# Side-chain swaps in a nanobody against a *Paucilactobacillus suebicus* transcription regulator

The starting design was a 120-residue nanobody seated against a largely helical surface of a transcription regulator from *Paucilactobacillus suebicus*. All structures and binding effects described here were computed, and none is an experimental finding.

Target sequence: MNKYSKEITMADQYVNDIFDELSMFISQDGIQDDEKIWAANHVDDPQLKEIIAHLSTTDIKVMVQLAWDDSYHAKQLPSLTGVSQATVSRVLTKLEKYDVAYKYRDTKNNKEVLVRLTDKGRELAVVHTKLDQALLKQAQEVMQKYSRDDLAKFVSMLHDIRQIRAK

Starting nanobody: QVQLQESGGGSVQAGGSLRLSCVASGSTFSRMIFDWYRQAPGKQRELVAGIDRRGSAIYGDFVKGRFTISRDNAKNTVYLQMDSLKPEDTAVYYCAALYRDDSGQLYNYWGHGTQVTVSS

Predicted complex (target, then binder):
């Protein structure tokens, strides 16, 4: 085995290691359960704890998007969240069922549907932004050992990986 | 750090009017969303009206048409004009505010409430 063949094999091993780590991250059980437990421990209201148990990651993504501004036209949410219009519609119906969000008409334009958080939705969004900040702090602590150049290369690699398509 | 103070509650005969005020402390008023909620004894708190930063309003189904929410950014005050009051409107009325800072952290503030009593 010559040195050139061994070097190619080592590069293949690093790519395999990267995809193994991504696969383990994606398939790791309990991550969603841990976040639900954390959020439930940060509210006192049993009704809010029950709602947290029923919200999927996609439900939370839409709910938190609604908190970034005071109201949204429902038609804006697919592009803002990266979730299809059909899925957004189903999520909004669910959020309304749990009294997390409310649909209404623009006072000037009765054809346009706007969406806003309820008081329960606002409290849940507050809890989830606290979770996001706690996770960001942990990520910053974990990443302290890497140089800025390392982190920039990592971001670039993740971007390139996202472009890989099976068609 | 933000404090909300309601005023303008009191007793009124059915068919009468009241105007509630909510004054917010601090410099973030113009970036806040405000709601009025109410809670009658033995009932769950319910949305009365909400107003966004642009002045667009929403109303609970039961009060739409009789009440008007407005805001005055120069006075750091939100108003709830309540007309054609009914005994069913008897409740403690709460002002609530939602503020998102530049980092995306959300803050939810509540006032202490003001009593509204409508006699028949």
């Amino acid at each position: 085995m010559n040195k050139y063949s061994k070097e190619i094999t080592m590069a293949d091993q690093y790519v395999n290691d990267i995809f193994d780590e991504l696969s383990m991250f994606i398939s790791q059980d309990g991550i969603q359960d841990d976040e639900k437990i954390w959020a439930a421990n940060h509210v006192d209201d049993p009704q809010l704890k029950e709602i947290i148990a029923h919200l999927s990651t996609t439900d939370i993504k839409v709910m938190v998007q609604l908190a970034w501004d005071d109201s949204y036209h429902a038609k804006q949410l697919p592009s803002l969240t990266g979730v299809s219009q059909a899925t957004v519609s189903r999520v909004l119906t669910k959020l309304e069922k749990y009294d997390v969000a409310y649909k209404y008409r623009d006072t000037k334009n009765n054809k346009e549907v706007l969406v806003r958080l309820t008081d329960k939705g606002r409290e849940l969004a507050v809890v989830h932004t606290k979770l996001d900040q706690a996770l960001l702090k942990q990520a910053q602590e974990v990443m302290q050992k890497y140089s800025r150049d390392d982190l920039a290369k990592f971001v670039s690699m993740l971007h390139d990986i996202r472009q890989i398509r099976a068609k | 750090q933000v404090q909300l103070q309601e005023s303008g509650g009191g007793s009124v005969q059915a068919g009468g009017s009241l105007r509630l005020s909510c004054v917010a402390s601090g410099s973030t008023f113009s970036r806040m969303i405000f709601d009025w909620y109410r809670q009658a004894p033995g009932k769950q708190r319910e949305l009365v009206a909400g107003i966004d930063r642009r002045g667009s309003a929403i109303y609970g189904d039961f009060v739409k048409g009789r009440f008007t929410i407005s805001r005055d950014n120069a006075k750091n005050t939100v108003y709830l004009q309540m007309d054609s009051l009914k005994p069913e409107d008897t409740a403690v009325y709460y002002c609530a505010a939602l503020y998102r800072d530049d980092s995306g952290q959300l803050y939810n503030y509540w006032g202490h409430g003001t009593q509204v009593t409508v006699s028949s």

Numbering is sequential along each chain and follows no antibody scheme. In the binder's CDR1, Asp35 formed salt bridges with target Arg116 and Arg122. In CDR2, Arg53 and Arg54 paired with target loop residue Asp70, while Ile58 lay against target strand residues Tyr104 and Arg116. Framework residues Tyr37 and Trp110 met target Asp119.

CDR3 covered the target's helices: its Leu98 rested on Arg122, its Arg100 on Trp68, and its Leu106 on Ala67, Ala125, Val126 and Thr129, while its Gln105 hydrogen-bonded to Thr129. Each candidate was compared with the reference, the best design at that point.

## Glycine 50 to tyrosine, leucine 106 to proline, tyrosine 107 to tryptophan

With these swaps, predicted affinity fell sharply. Binder Gly50 and Tyr107 had only grazed the target, whereas Leu106 had covered a largely nonpolar patch. Proline may have distorted that contact, but the candidate could not be placed reliably.

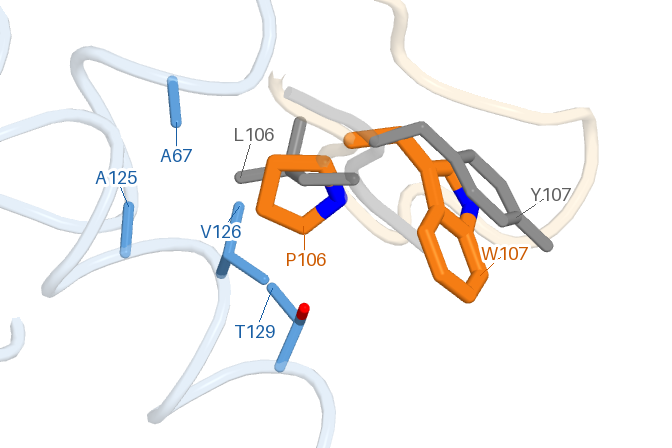
Leucine 106 to proline and tyrosine 107 to tryptophan, overlaid on the earlier pose near target Ala125 and Val126 (old side chains gray, new orange, target blue). These views use one predicted model apiece and draw its polar contacts as dashes; the text goes by what most predictions agree on, which may be fewer bonds.

## Threonine 28 to isoleucine, aspartate 52 to threonine, glutamine 105 to serine

This candidate looked like a worse binder than the reference in the predictions. Of the three original residues, only Gln105 had made substantial contact. Without a dependable pose, the cause remained unclear.

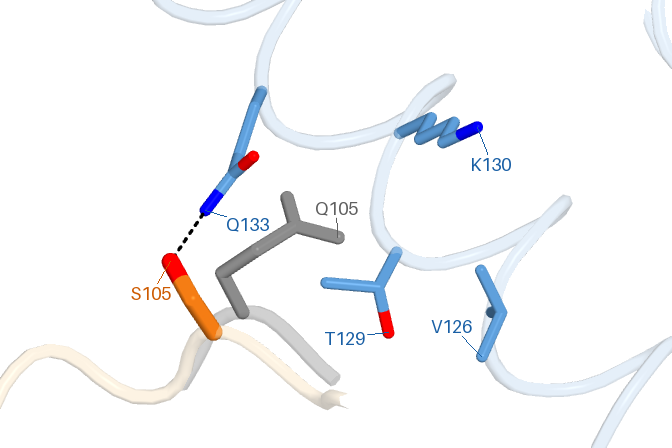
Glutamine 105 to serine, beside target Thr129 and Gln133.

## Isoleucine 33 to serine, glutamine 105 to glycine

Together these swaps helped predicted binding, and both were carried forward. The contacts did not explain the gain. Binder Ser33, like isoleucine, only brushed target Asp70, Arg116 and Arg122; Gly105 gave up the hydrogen bond to target Thr129; and binder Arg54 lost its salt bridge.

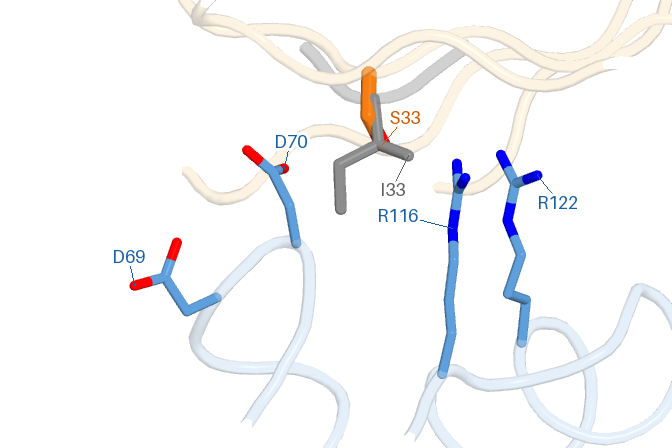
Isoleucine 33 to serine, near target Asp70, Arg116 and Arg122.

## Serine 33 to threonine, aspartate 52 to serine, leucine 106 to proline

The computed outcome was a binder likely far looser than the reference. No trustworthy pose emerged. Proline, which constrains the backbone and has less reach than leucine, again fell under suspicion, though it was never tried alone.

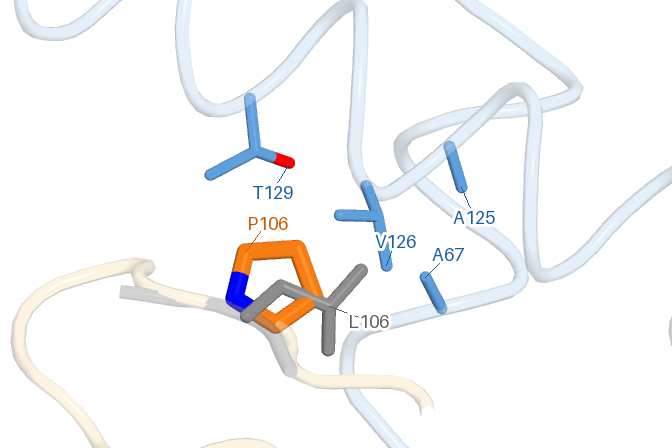
Leucine 106 to proline, overlaid on the earlier pose near target Ala125, Val126 and Thr129.

## Asparagine 108 to leucine

Once the binder carried leucine here, its predicted affinity rose greatly, and this candidate became the reference. Asparagine had hydrogen-bonded to target Arg122; leucine instead lay against both Arg122 and Glu123. Charged side chains have hydrocarbon stems, which probably offered leucine a nonpolar surface. The backbone of binder Ser103 also gained a hydrogen bond to target Gln133, suggesting that CDR3 had settled more favorably.

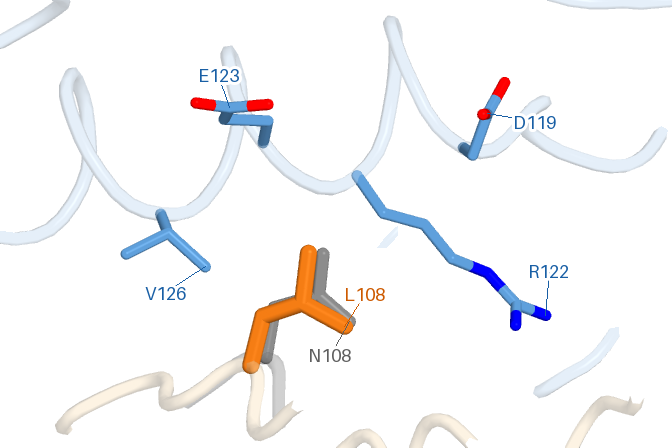
Asparagine 108 to leucine, beside target Arg122 and Glu123.

## Serine 33 to arginine, isoleucine 58 to aspartate, glycine 105 to lysine

As modelled, this candidate looked far worse than the reference, and its placement was uncertain. In the reference, binder Ser33 hydrogen-bonded to target Asp70 and Ile58 leaned on target Arg116. Arginine may have crowded the first site, or aspartate removed useful nonpolar contact at the second.

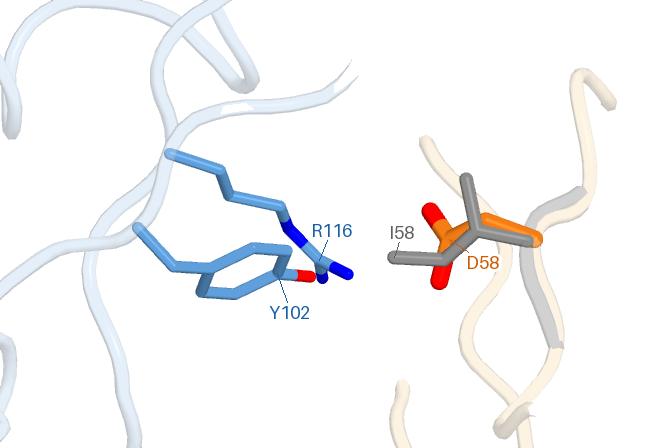
Isoleucine 58 to aspartate, overlaid on the earlier pose near target Tyr102 and Arg116.

## Arginine 53 to serine, isoleucine 58 to valine, leucine 106 to valine

These swaps severely hindered predicted binding. Serine forfeited the arginine's salt bridges to target Asp69 and Asp70. Binder Val58 touched target Tyr104 as well as Arg116, but Val106 kept only packing against target Ala125, adding a backbone hydrogen bond to Thr129. The binder's Ser103 bond also disappeared. Lost charge pairing and reduced helix coverage were both plausible causes.

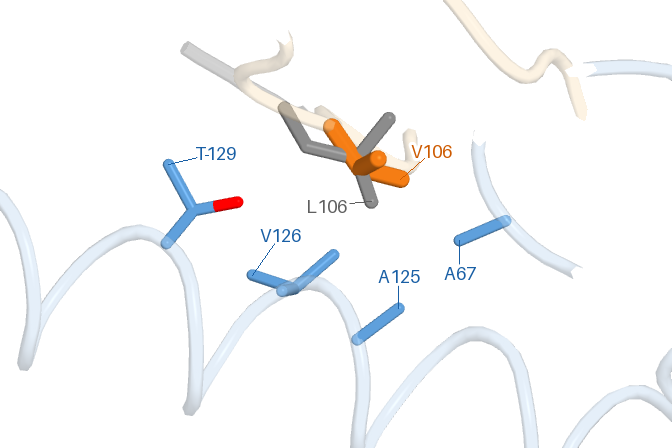
Leucine 106 to valine, near target Ala125, Val126 and Thr129.

## Aspartate 52 to serine, alanine 57 to proline, leucine 98 to phenylalanine

The prediction was a binder likely tighter than the reference, and all three swaps were kept. Binder Ser52 still touched target Asp70 but no longer set a negative charge beside it. Phe98 retained the contact with target Arg122 and extended to Ala67, while binder Pro57, like alanine, made no lasting contact. Relieved repulsion and broader packing may both have contributed.

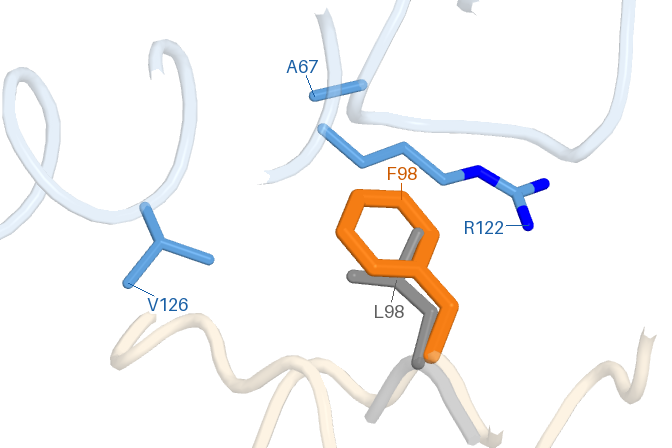
Leucine 98 to phenylalanine, near target Ala67 and Arg122.

## Leucine 106 to tryptophan, leucine 108 to phenylalanine

With both aromatic residues installed, predicted affinity dropped steeply. Yet contacts multiplied: binder Trp106 reached target Val64, Ala67 and Trp68, and Phe108 added target Asp119. However, position 106 no longer covered target Val126, and binder Ser103 lost its hydrogen bond. The larger rings may have displaced CDR3.

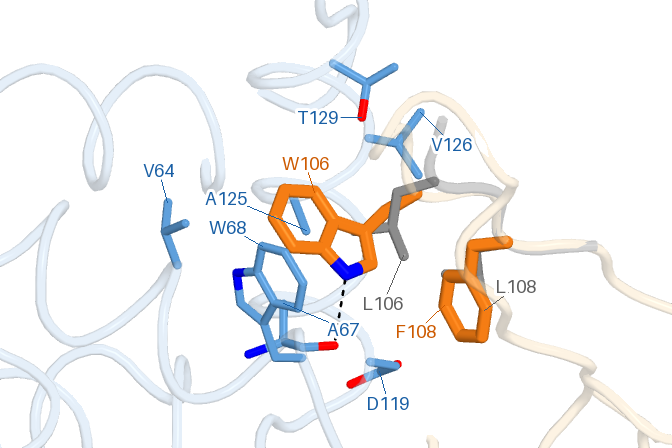
Leucine 106 to tryptophan and leucine 108 to phenylalanine, near target Trp68, Asp119 and Val126.

## Arginine 54 to phenylalanine, arginine 100 to valine, leucine 106 to tyrosine

This candidate looked like a much poorer binder in the model, with no reliable pose. In the reference, Arg54 paired with target Asp69, Arg100 lay on target Trp68, and Leu106 covered the helical patch. Disturbing any of these could have been costly.

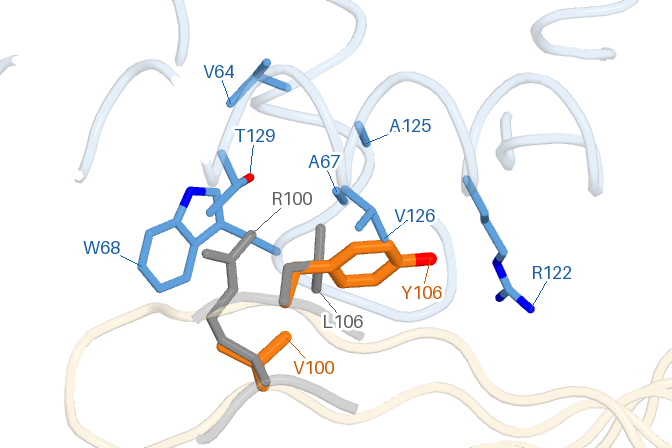
Leucine 106 to tyrosine and arginine 100 to valine, near target Trp68 and Val126.

## Aspartate 35 to phenylalanine, glycine 105 to glutamine

For this binder, the pair greatly hindered predicted binding and left the pose unresolved. Glutamine merely restored a starting residue, so the likelier cause was losing Asp35, whose salt bridges to target Arg116 and Arg122 phenylalanine could not reproduce.

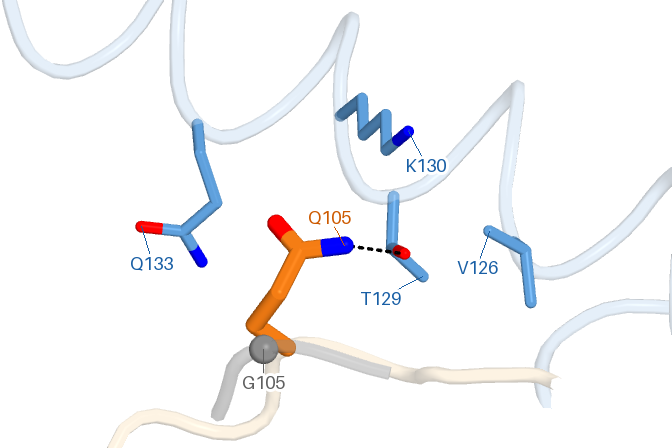
Glycine 105 to glutamine, beside target Thr129 and Gln133.

## Serine 52 to lysine, arginine 100 to asparagine, glycine 105 to tyrosine

The modelled result was a binder likely far looser than the reference. Two small residues became bulky, and the long arginine resting on target Trp68 was shortened. Crowding or lost packing was conceivable, but no credible pose distinguished them.

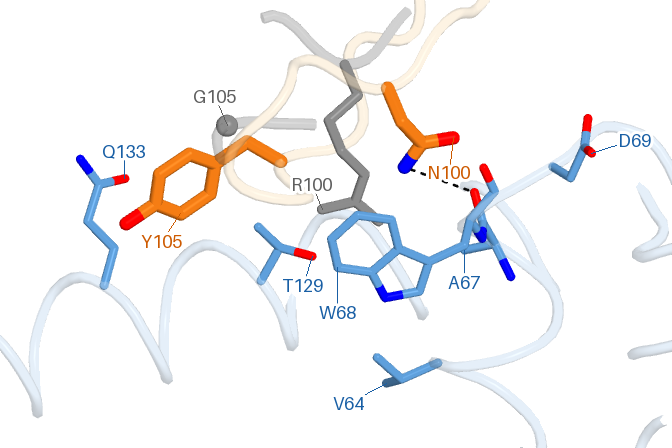
Arginine 100 to asparagine and glycine 105 to tyrosine, near target Trp68 and Gln133.

## Arginine 53 to lysine, leucine 106 to valine

A binder carrying these swaps was expected to lose much affinity. Lys53 preserved the bonds to target Asp69 and Asp70, and Val106 touched the same residues as leucine, so the direct contacts explained little. Binder Ser103 did lose its bond to target Gln133, perhaps reflecting a shifted loop.

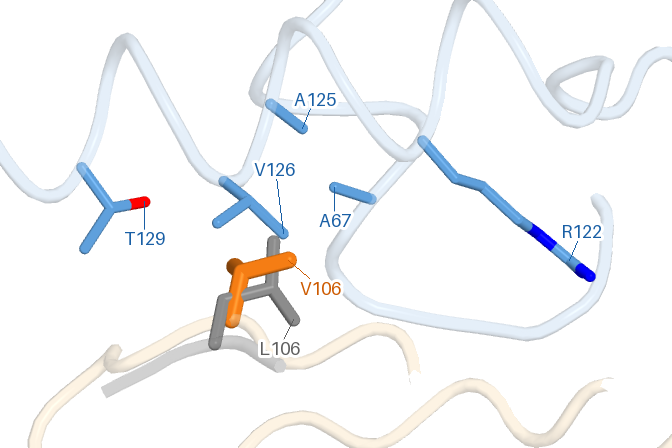
Leucine 106 to valine, beside target Ala125, Val126 and Thr129.

## Arginine 54 to threonine, glycine 105 to tyrosine

Computationally, this candidate looked much weaker than the reference. Binder Tyr105 pressed against target Gln133, which glycine had only skimmed, but Ser103 lost its bond to that residue. Threonine also abandoned the salt bridge to target Asp69. Either loss might have outweighed the added packing.

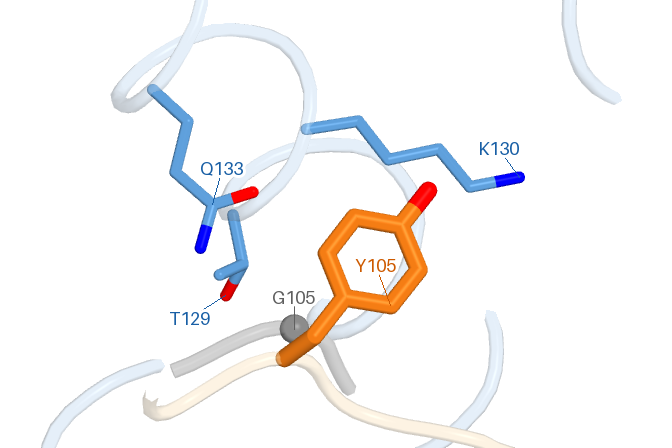
Glycine 105 to tyrosine, near target Thr129, Lys130 and Gln133.

## Serine 33 to isoleucine, serine 52 to asparagine, leucine 108 to asparagine

These swaps strongly hindered predicted binding. At target Asp70, binder Asn52 gained a hydrogen bond, while position 33 and the Arg53 backbone lost theirs. Binder Asn108 scarcely reached the helix, and the Ser103 bond vanished. Removing Leu108 probably mattered, given its earlier benefit in isolation.

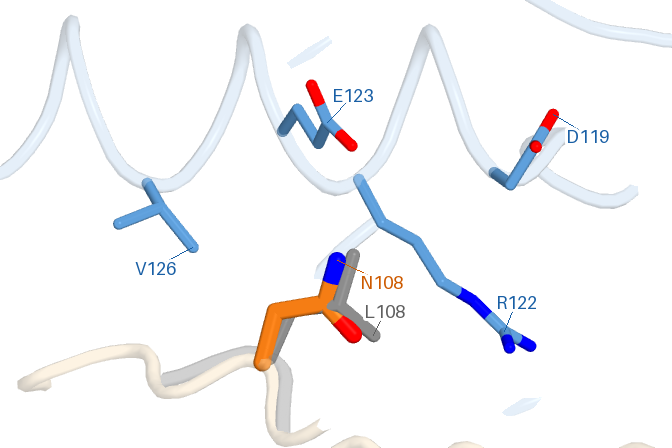
Leucine 108 to asparagine, beside target Arg122 and Glu123.

## The accumulated swaps

The best design combined isoleucine 33 to serine, aspartate 52 to serine, alanine 57 to proline, leucine 98 to phenylalanine, glutamine 105 to glycine and asparagine 108 to leucine. It was predicted to bind far better than the start, through a confidently modelled interface.

Final nanobody: QVQLQESGGGSVQAGGSLRLSCVASGSTFSRMSFDWYRQAPGKQRELVAGISRRGSPIYGDFVKGRFTISRDNAKNTVYLQMDSLKPEDTAVYYCAAFYRDDSGGLYLYWGHGTQVTVSS

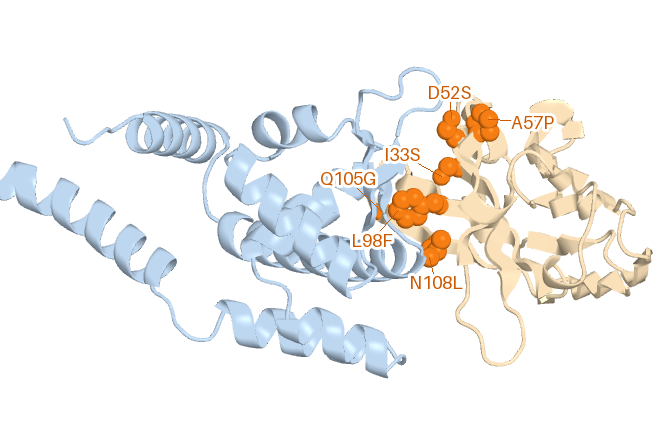
The final complex, with the target pale blue, the binder pale orange and the swapped side chains as orange spheres.

The predictions favored complementary charges: binder Asp35 against target Arg116 and Arg122, binder Arg53 and Arg54 against target Asp69, and small, neutral serines at binder positions 33 and 52 beside target Asp70. Framework Tyr37, Arg45 and Trp110 surrounded target Asp119, and binder Ile58 supplied nonpolar contact with the strands.

Along the helices, they favored leucine at binder position 108, the only swap tested alone, together with Leu106, aromatic Phe98, long Arg100 and minimal Gly105. They argued against removing the salt bridges at binder positions 35 and 53, crowding position 105 or replacing Leu106, although each was tried only in combination. Extra contact was no sure gain: once binder Ser103 had bonded to target Gln133, every candidate seen to lose that bond was predicted to bind far worse.